The target is N-alpha-acetyltransferase 60 from Actinomycetaceae.

Target sequence, possibly a single domain of the protein: MSLDPAPVVLTAANLEQVLHFEQQVFPKADQWSRASWIAELSSPNRIHFGMFARDVLIAAAGASINEVADVLTIGVLPEYRGRGIAGALLDHLLQVLRSARFFTPSQVHYLMPLEGDRAMADPASASDTSSEDVSQSVAGIERSQRRVSGVMLEVRASNASAIGLYGLRGFKQIARIPRYYRAPSEEAVVMELGL

Starting minibinder sequence: MTKEEVHKLLDEIVDKLDEMLKALDNTEDEETIIMIMPILEYMNIVRQLYRKLYRGTLTEEDIERIEQLLEITDKDIKNLAELYKQ

Predicted complex (target, then binder):
Amino acid sequence: MSLDPAPVVLTAANLEQVLHFEQQVFPKADQWSRASWIAELSSPNRIHFGMFARDVLIAAAGASINEVADVLTIGVLPEYRGRGIAGALLDHLLQVLRSARFFTPSQVHYLMPLEGDRAMADPASASDTSSEDVSQSVAGIERSQRRVSGVMLEVRASNASAIGLYGLRGFKQIARIPRYYRAPSEEAVVMELGL
Amino acid sequence: MTKEEVHKLLDEIVDKLDEMLKALDNTEDEETIIMIMPILEYMNIVRQLYRKLYRGTLTEEDIERIEQLLEITDKDIKNLAELYKQ
Repeated sequence: MSLDPAPVVLTAANLEQVLHFEQQVFPKADQWSRASWIAELSSPNRIHFGMFARDVLIAAAGASINEVADVLTIGVLPEYRGRGIAGALLDHLLQVLRSARFFTPSQVHYLMPLEGDRAMADPASASDTSSEDVSQSVAGIERSQRRVSGVMLEVRASNASAIGLYGLRGFKQIARIPRYYRAPSEEAVVMELGL
Repeated sequence: MTKEEVHKLLDEIVDKLDEMLKALDNTEDEETIIMIMPILEYMNIVRQLYRKLYRGTLTEEDIERIEQLLEITDKDIKNLAELYKQ
């Protein structure tokens, strides 16, 4: 067994792995185009994570960053389901979103280390600046960076497993949108979590 | 305007935005990526409008926004991409 225990940030270097993963996880109608994935993996107001078994992307989740973040995607390869992987990835994503700070969504930093290239993680250099600087800016001028205060998502109404997973993390159902999904046509449940 | 009528307008906007994304399918250069980013932001706006519609919080300003989005063109996307560079 060679699962990576920590999710890692997905970048444009992972594009082909993400495209392959998407084909195996989502119905054709729910798949994003290559162009959309390039933008998602390159945009500063997006964050995507993957879990790998050896060099195979087996699970991925991602969100858009704003004061209310959206969970845009979450999935696990069929043969890896039923092992708590989706929950672990969601927990990681929520932890990262709780740590996000920004003046604009185009410039987001995180008050926690993010796994990507393990050789680049240096705790000593990472510890000097971000969280302490946020605290100290209050002393001079009453300014604060914005943060993610809530998280929303849509999910197919028939996806009881996902709805249950989100409910266990404190998400509440707040609306329903008829015919939001296509092929097959299906109602979306809108869920929200306060951070 | 009924809730169903607004829903259909939002569907039309999504279809148009999807067509624009498909037209940009050769996406490895920086100019193409810059064109895609505002389209994704419009998708985010439309997502929020669906939510407002079904939560009962849609405003007259939102309706005007929907009408503007129905008329979005490739030129409008290029103009927004230029503003994104700033």

All structures and outcomes here come from comparing computed predictions, and none has been measured.

## Round 1: E4T+Y50Q

The predicted verdict on E4T+Y50Q is a loss, so the starting design remains the baseline. In binder helix 1, E4 forms a salt bridge with target R179, whereas threonine finds no lasting partner. In helix 2, Y50 lies against target I177 and Y180, and the smaller, more polar glutamine keeps only Y180. The binder also shifts on the target, and either substitution could be responsible.

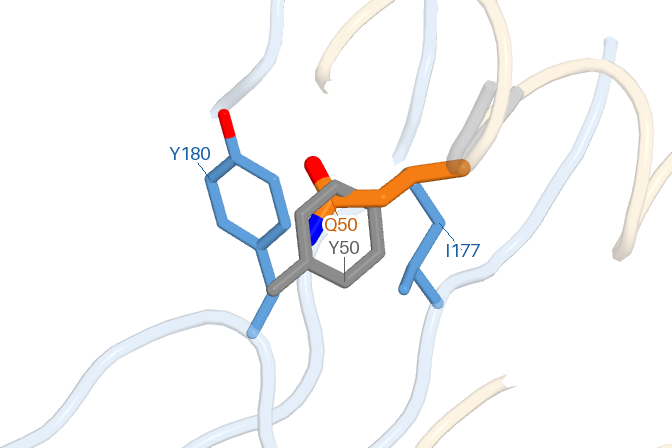
Y50Q beside target I177 and Y180, with the old side chain gray, the new one orange and target residues blue. Each close-up shows one of several predicted models, with close polar atoms joined by dashes; only those that persist from model to model count as bonds in the text.

## Round 2: R47H+Y54V

With R47H+Y54V, the binder's predicted hold loosens sharply, and the baseline stays. In helix 2, R47 forms salt bridges with target D70 and E154, while Y54 rests on target I177 and P178. The variant cannot be placed reliably, so its contacts are unknown. A short, mostly neutral histidine probably serves the acidic patch poorly, and valine lacks tyrosine's reach.

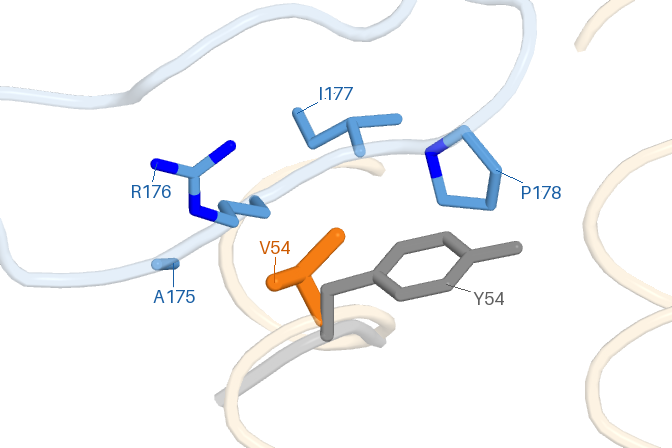
Y54V laid onto the baseline pose, near target A175, R176, I177 and P178.

## Round 3: E4K+R47L

Predicted binding with E4K+R47L worsens greatly, and neither substitution is kept. Lysine reverses the charge at binder position 4 and loses the link to target R179. Binder L47 touches target E154 and Y180 but cannot replace arginine's salt bridges, which plausibly leaves the acidic patch less well compensated. New contacts elsewhere, including a salt bridge from binder R55 to target E192, do not make up the difference.

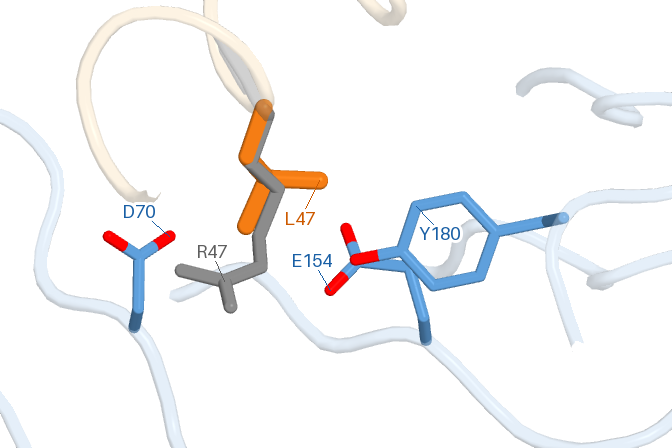
R47L with target D70, E154 and Y180, the old binder laid onto the new pose.

## Round 4: M37K+N44L

M37K+N44L registers a predicted gain and becomes the baseline. Both sites lie in helix 2. Where binder M37 leans on target S43, lysine lies along target A39 and hydrogen bonds to S42, including its backbone. Binder N44 only grazes target R46, while leucine settles against target D70.

Lysine's long stem and polar tip seem suited to the end of this target helix, and leucine may improve the fit, but their shares cannot be separated. The gain comes even though binder R47 gives up its salt bridge to target D70, keeping the one to E154.

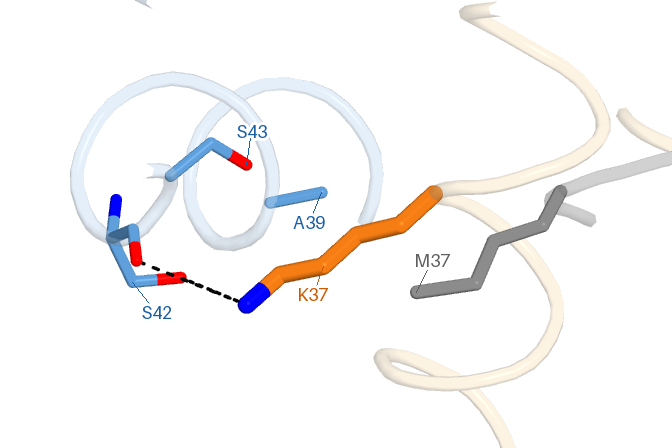
M37K with target A39, S42 and S43.

## Round 5: Y54K+L69M

With Y54K+L69M, the modelled grip on the target weakens greatly, and the pair is dropped. In the baseline, binder Y54 covers target I177 and P178, and L69 in helix 3 meets target M112. The variant has no dependable placement. As in round 2, a large loss accompanies removal of Y54, suggesting that this nonpolar patch favors a ring, though neither round isolates it.

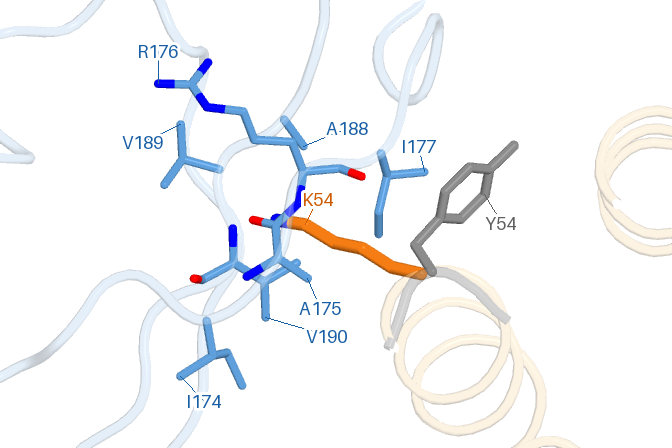
Y54K laid onto the baseline pose, near target I174, R176, I177 and V190.

## Round 6: L24M+R55S

Computed binding with L24M+R55S holds about level, leaving the baseline in place. Position 24 in binder helix 1 only brushes target A35 with either side chain. In helix 2, R55 rests against target I174, while serine scarcely reaches I174 and A175. Binder Y54 adds contact with target R176, so the arginine's contribution may be either small or offset.

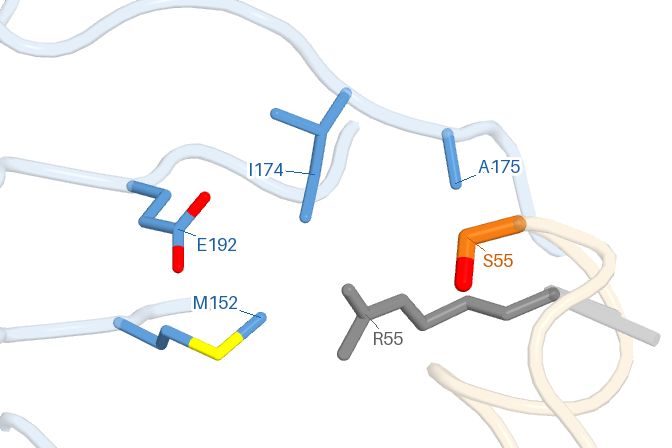
R55S with target M152, I174, A175 and E192.

## Round 7: I36L+L40V

The predicted verdict on I36L+L40V is neutral, and the baseline stands. In helix 2, binder position 36 keeps target A35 and trades A39 for I38. Binder V40 retains leucine's contact with target E40 and adds A39. Nearby, binder D25 moves its hydrogen bonding from target S33 to the backbone of R34 and A35, and binder E28 loses its salt bridge to target R34. This target helix appears to accept similar aliphatic side chains about equally.

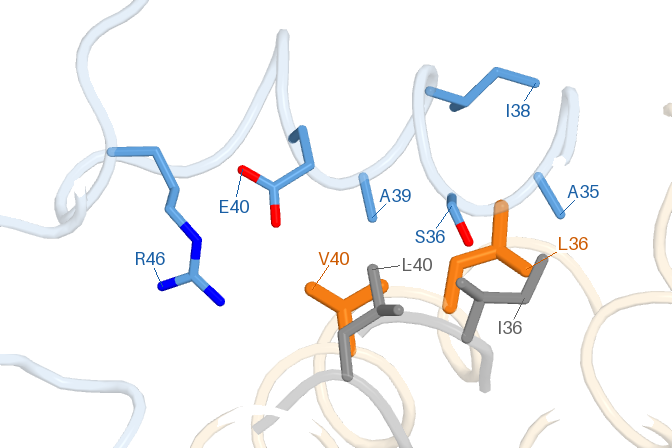
I36L+L40V with target A35, I38, A39 and E40.

## Round 8: Y42M+R47E

With Y42M+R47E, the expected hold is far looser, so neither helix 2 substitution carries forward. Binder Y42 lies against target L111 and M112 and hydrogen bonds to the L111 backbone. Binder R47 touches target D70, bonds to the V71 backbone and pairs with E154. No reliable arrangement emerges for the variant. Glutamate is probably repelled by the target's acids, and methionine lacks tyrosine's hydroxyl.

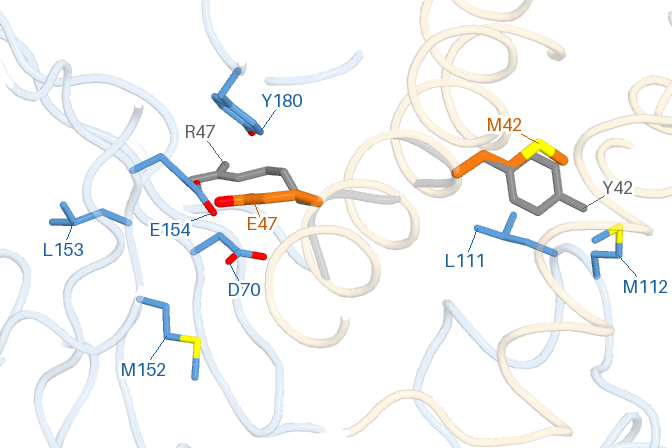
Y42M+R47E laid onto the baseline pose, near target D70, L111, M112 and E154.

## Round 9: E4N+L40I

Predicted binding with E4N+L40I is essentially steady, and the baseline is retained. Binder N4 replaces the salt bridge to target R179 with a hydrogen bond. Binder I40 keeps target E40, adds A39 and R46, and makes a backbone hydrogen bond to R46. Helix 3 also gains contacts with target P113 and L114. The contacts do not explain why these additions bring no benefit.

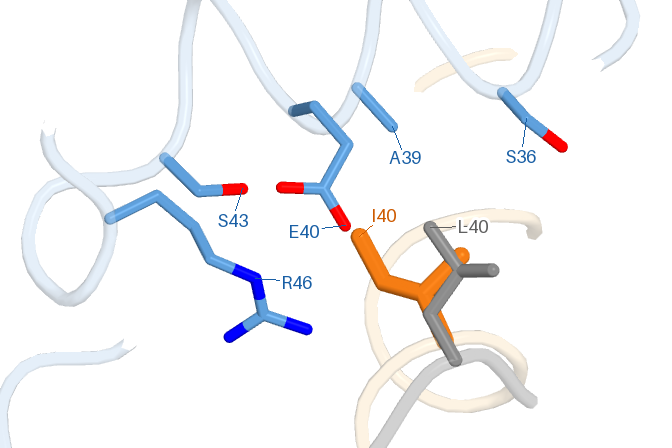
L40I with target S36, A39, E40, S43 and R46.

## Round 10: P38F+L40R

P38F+L40R comes out as a predicted gain and joins M37K+N44L in the baseline. Binder P38 hardly reaches target L111, whereas phenylalanine sits against it, and removing proline may also steady helix 2. Binder L40 merely touches target E40, while arginine forms a salt bridge with it and extends along target W32 and S36.

Both changes look complementary, and neither can take sole credit. The gain survives the approach of binder R40 to the similarly charged target R46, and the loss of the bridge from binder E4 to target R179.

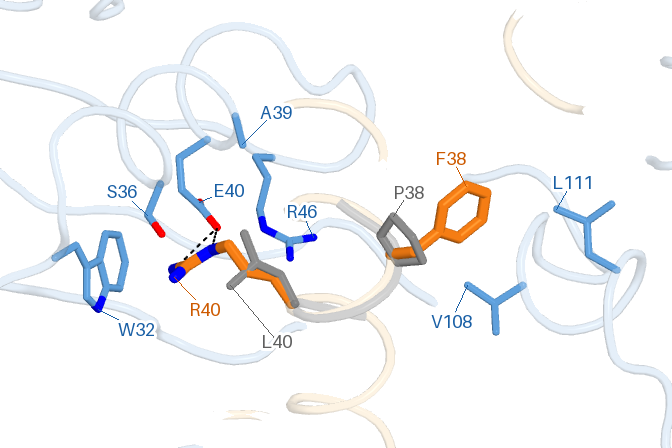
P38F+L40R with target W32, S36, E40, R46 and L111.

## Round 11: D11G+D25A

With D11G+D25A, the modelled hold is about unchanged, and the baseline stays. In helix 1, position 11 only skims target R182 before and after. Alanine removes the hydrogen bond from binder D25 to target S33. Binder E4 regains target R179, while binder H7 leaves target P178 and binder R47 fits less closely against target E154. These aspartates seem to contribute little overall.

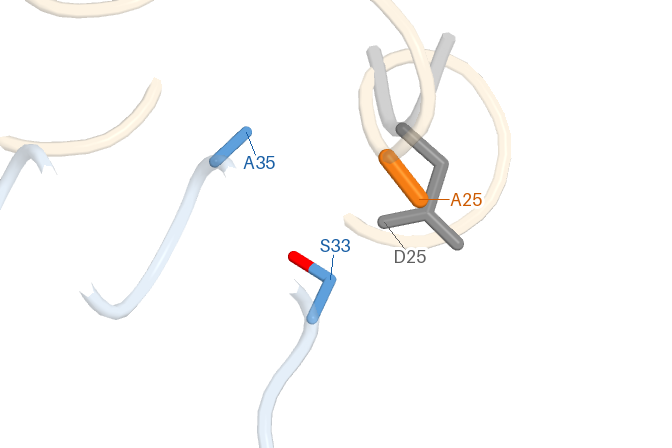
D25A with target S33 and A35.

## Round 12: D15E+E41P

Binding with D15E+E41P is predicted to worsen, and the pair is set aside. In helix 1, D15 forms a salt bridge with target R182 that the longer glutamate fails to keep, despite having the same charge. In helix 2, E41 hydrogen bonds to target N45, pairs with R46 and touches V108, while proline makes only glancing contact with R46. The lost polar contacts could explain the decline, as could proline's strain on the helix.

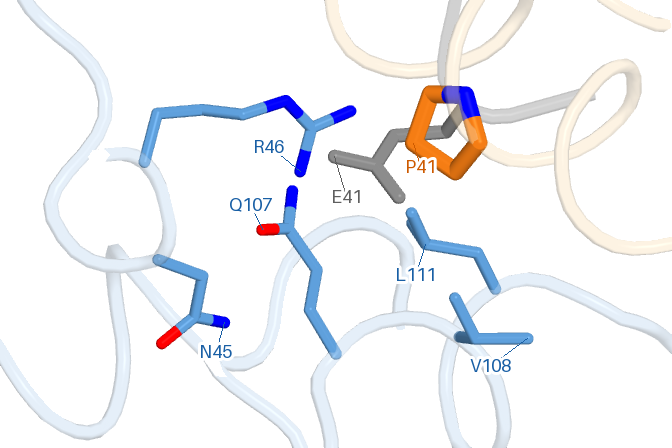
E41P with target N45, R46 and V108.

## Round 13: Y50F+Y84N

The computed verdict on Y50F+Y84N is neutral, so the baseline carries on. Binder F50 keeps tyrosine's contacts with target I177 and Y180. Given that glutamine loses I177 in round 1, the ring probably matters more than the hydroxyl. In helix 4, Y84 rests on target Q107, and asparagine hydrogen bonds to it instead.

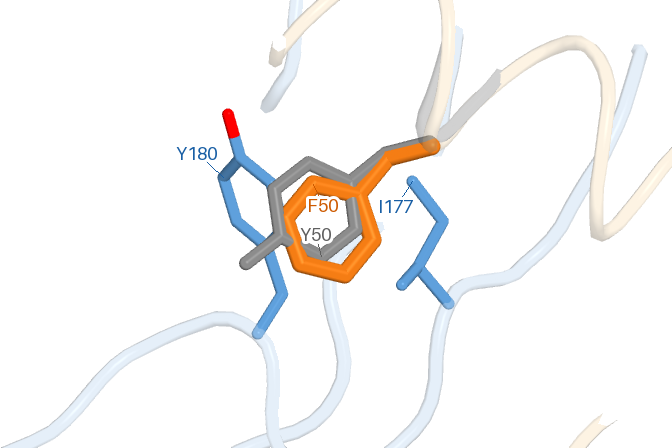
Y50F with target I177 and Y180.

## Round 14: E64D+Y84W

With E64D+Y84W, the predicted grip stays much the same, and neither substitution is adopted. In helix 3, E64 has only a faint contact with target L114, and aspartate lies against target E115 instead. Binder W84 keeps target Q107 and also reaches L111. Together with round 13, this suggests that position 84 tolerates quite different side chains.

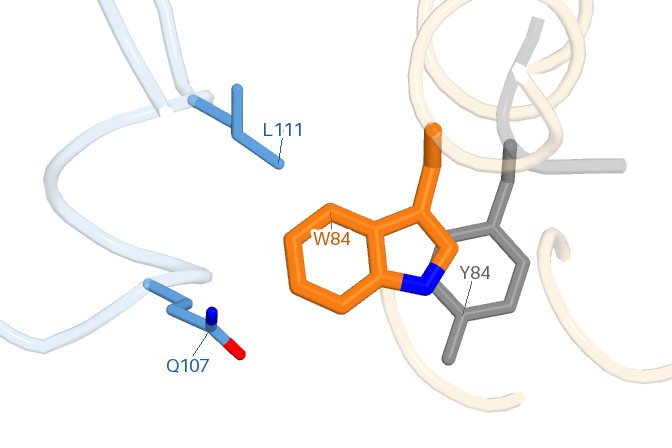
Y84W with target Q107 and L111.

## Round 15: R40E+E41Y

Expected binding with R40E+E41Y worsens severely, and the baseline is kept. Binder R40 and E41 pair with target E40 and R46 respectively, each meeting an opposite charge. The variant cannot be positioned with confidence. In the old arrangement, glutamate would face the target's acid and tyrosine could not form the salt bridge to target R46, so broken charge matching is a likely cause.

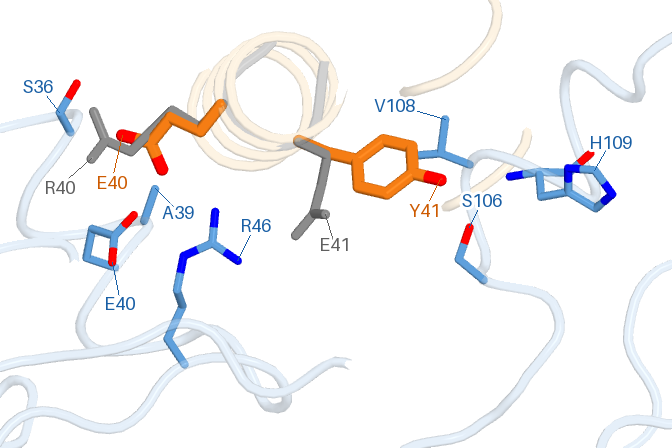
R40E+E41Y laid onto the baseline pose, near target S36, E40, R46 and V108.

## What this target wants

The best design is the round 10 baseline, M37K+P38F+L40R+N44L. It is predicted to bind far better than the start, with a confidently modelled interface.

Final sequence: MTKEEVHKLLDEIVDKLDEMLKALDNTEDEETIIMIKFIREYMLIVRQLYRKLYRGTLTEEDIERIEQLLEITDKDIKNLAELYKQ

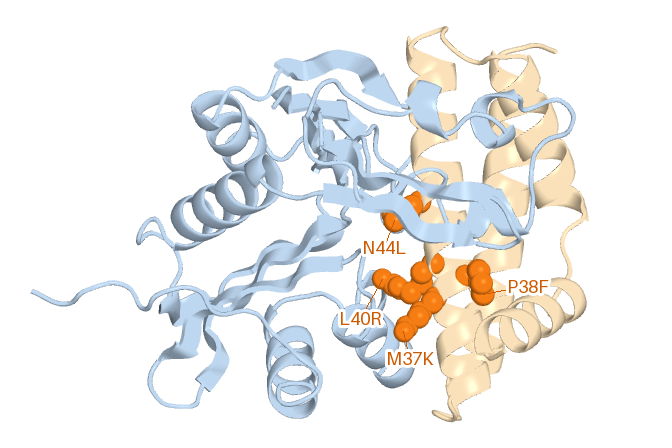
The whole final complex, with the target pale blue, the binder pale orange and side chains that differ from the start as orange spheres.

The predictions favor an interface carried by binder helix 2, with charges matched to the target. Binder R47 and R51 serve the acidic patch at target D70 and E154, though R51 is supported by its contacts alone. Binder R40 and E41 complement target E40 and R46, and binder K37 supplies hydrogen bonds to target S42. From helix 1, aspartate at 15 holds target R182.

They also favor aromatic rings at binder positions 50 and 54, over target I177, P178 and Y180, along with phenylalanine at 38 against target L111 and leucine at 44 beside target D70. Binder positions 11, 24, 25, 36, 55, 64 and 84 accept the substitutions tried with little net change.

The changes to avoid are replacing binder R47, placing an acid at 40 or 47, removing the rings at 50 or 54, and exchanging E41 for proline or tyrosine. Because every substitution is tested with a partner, each of these preferences remains an inference.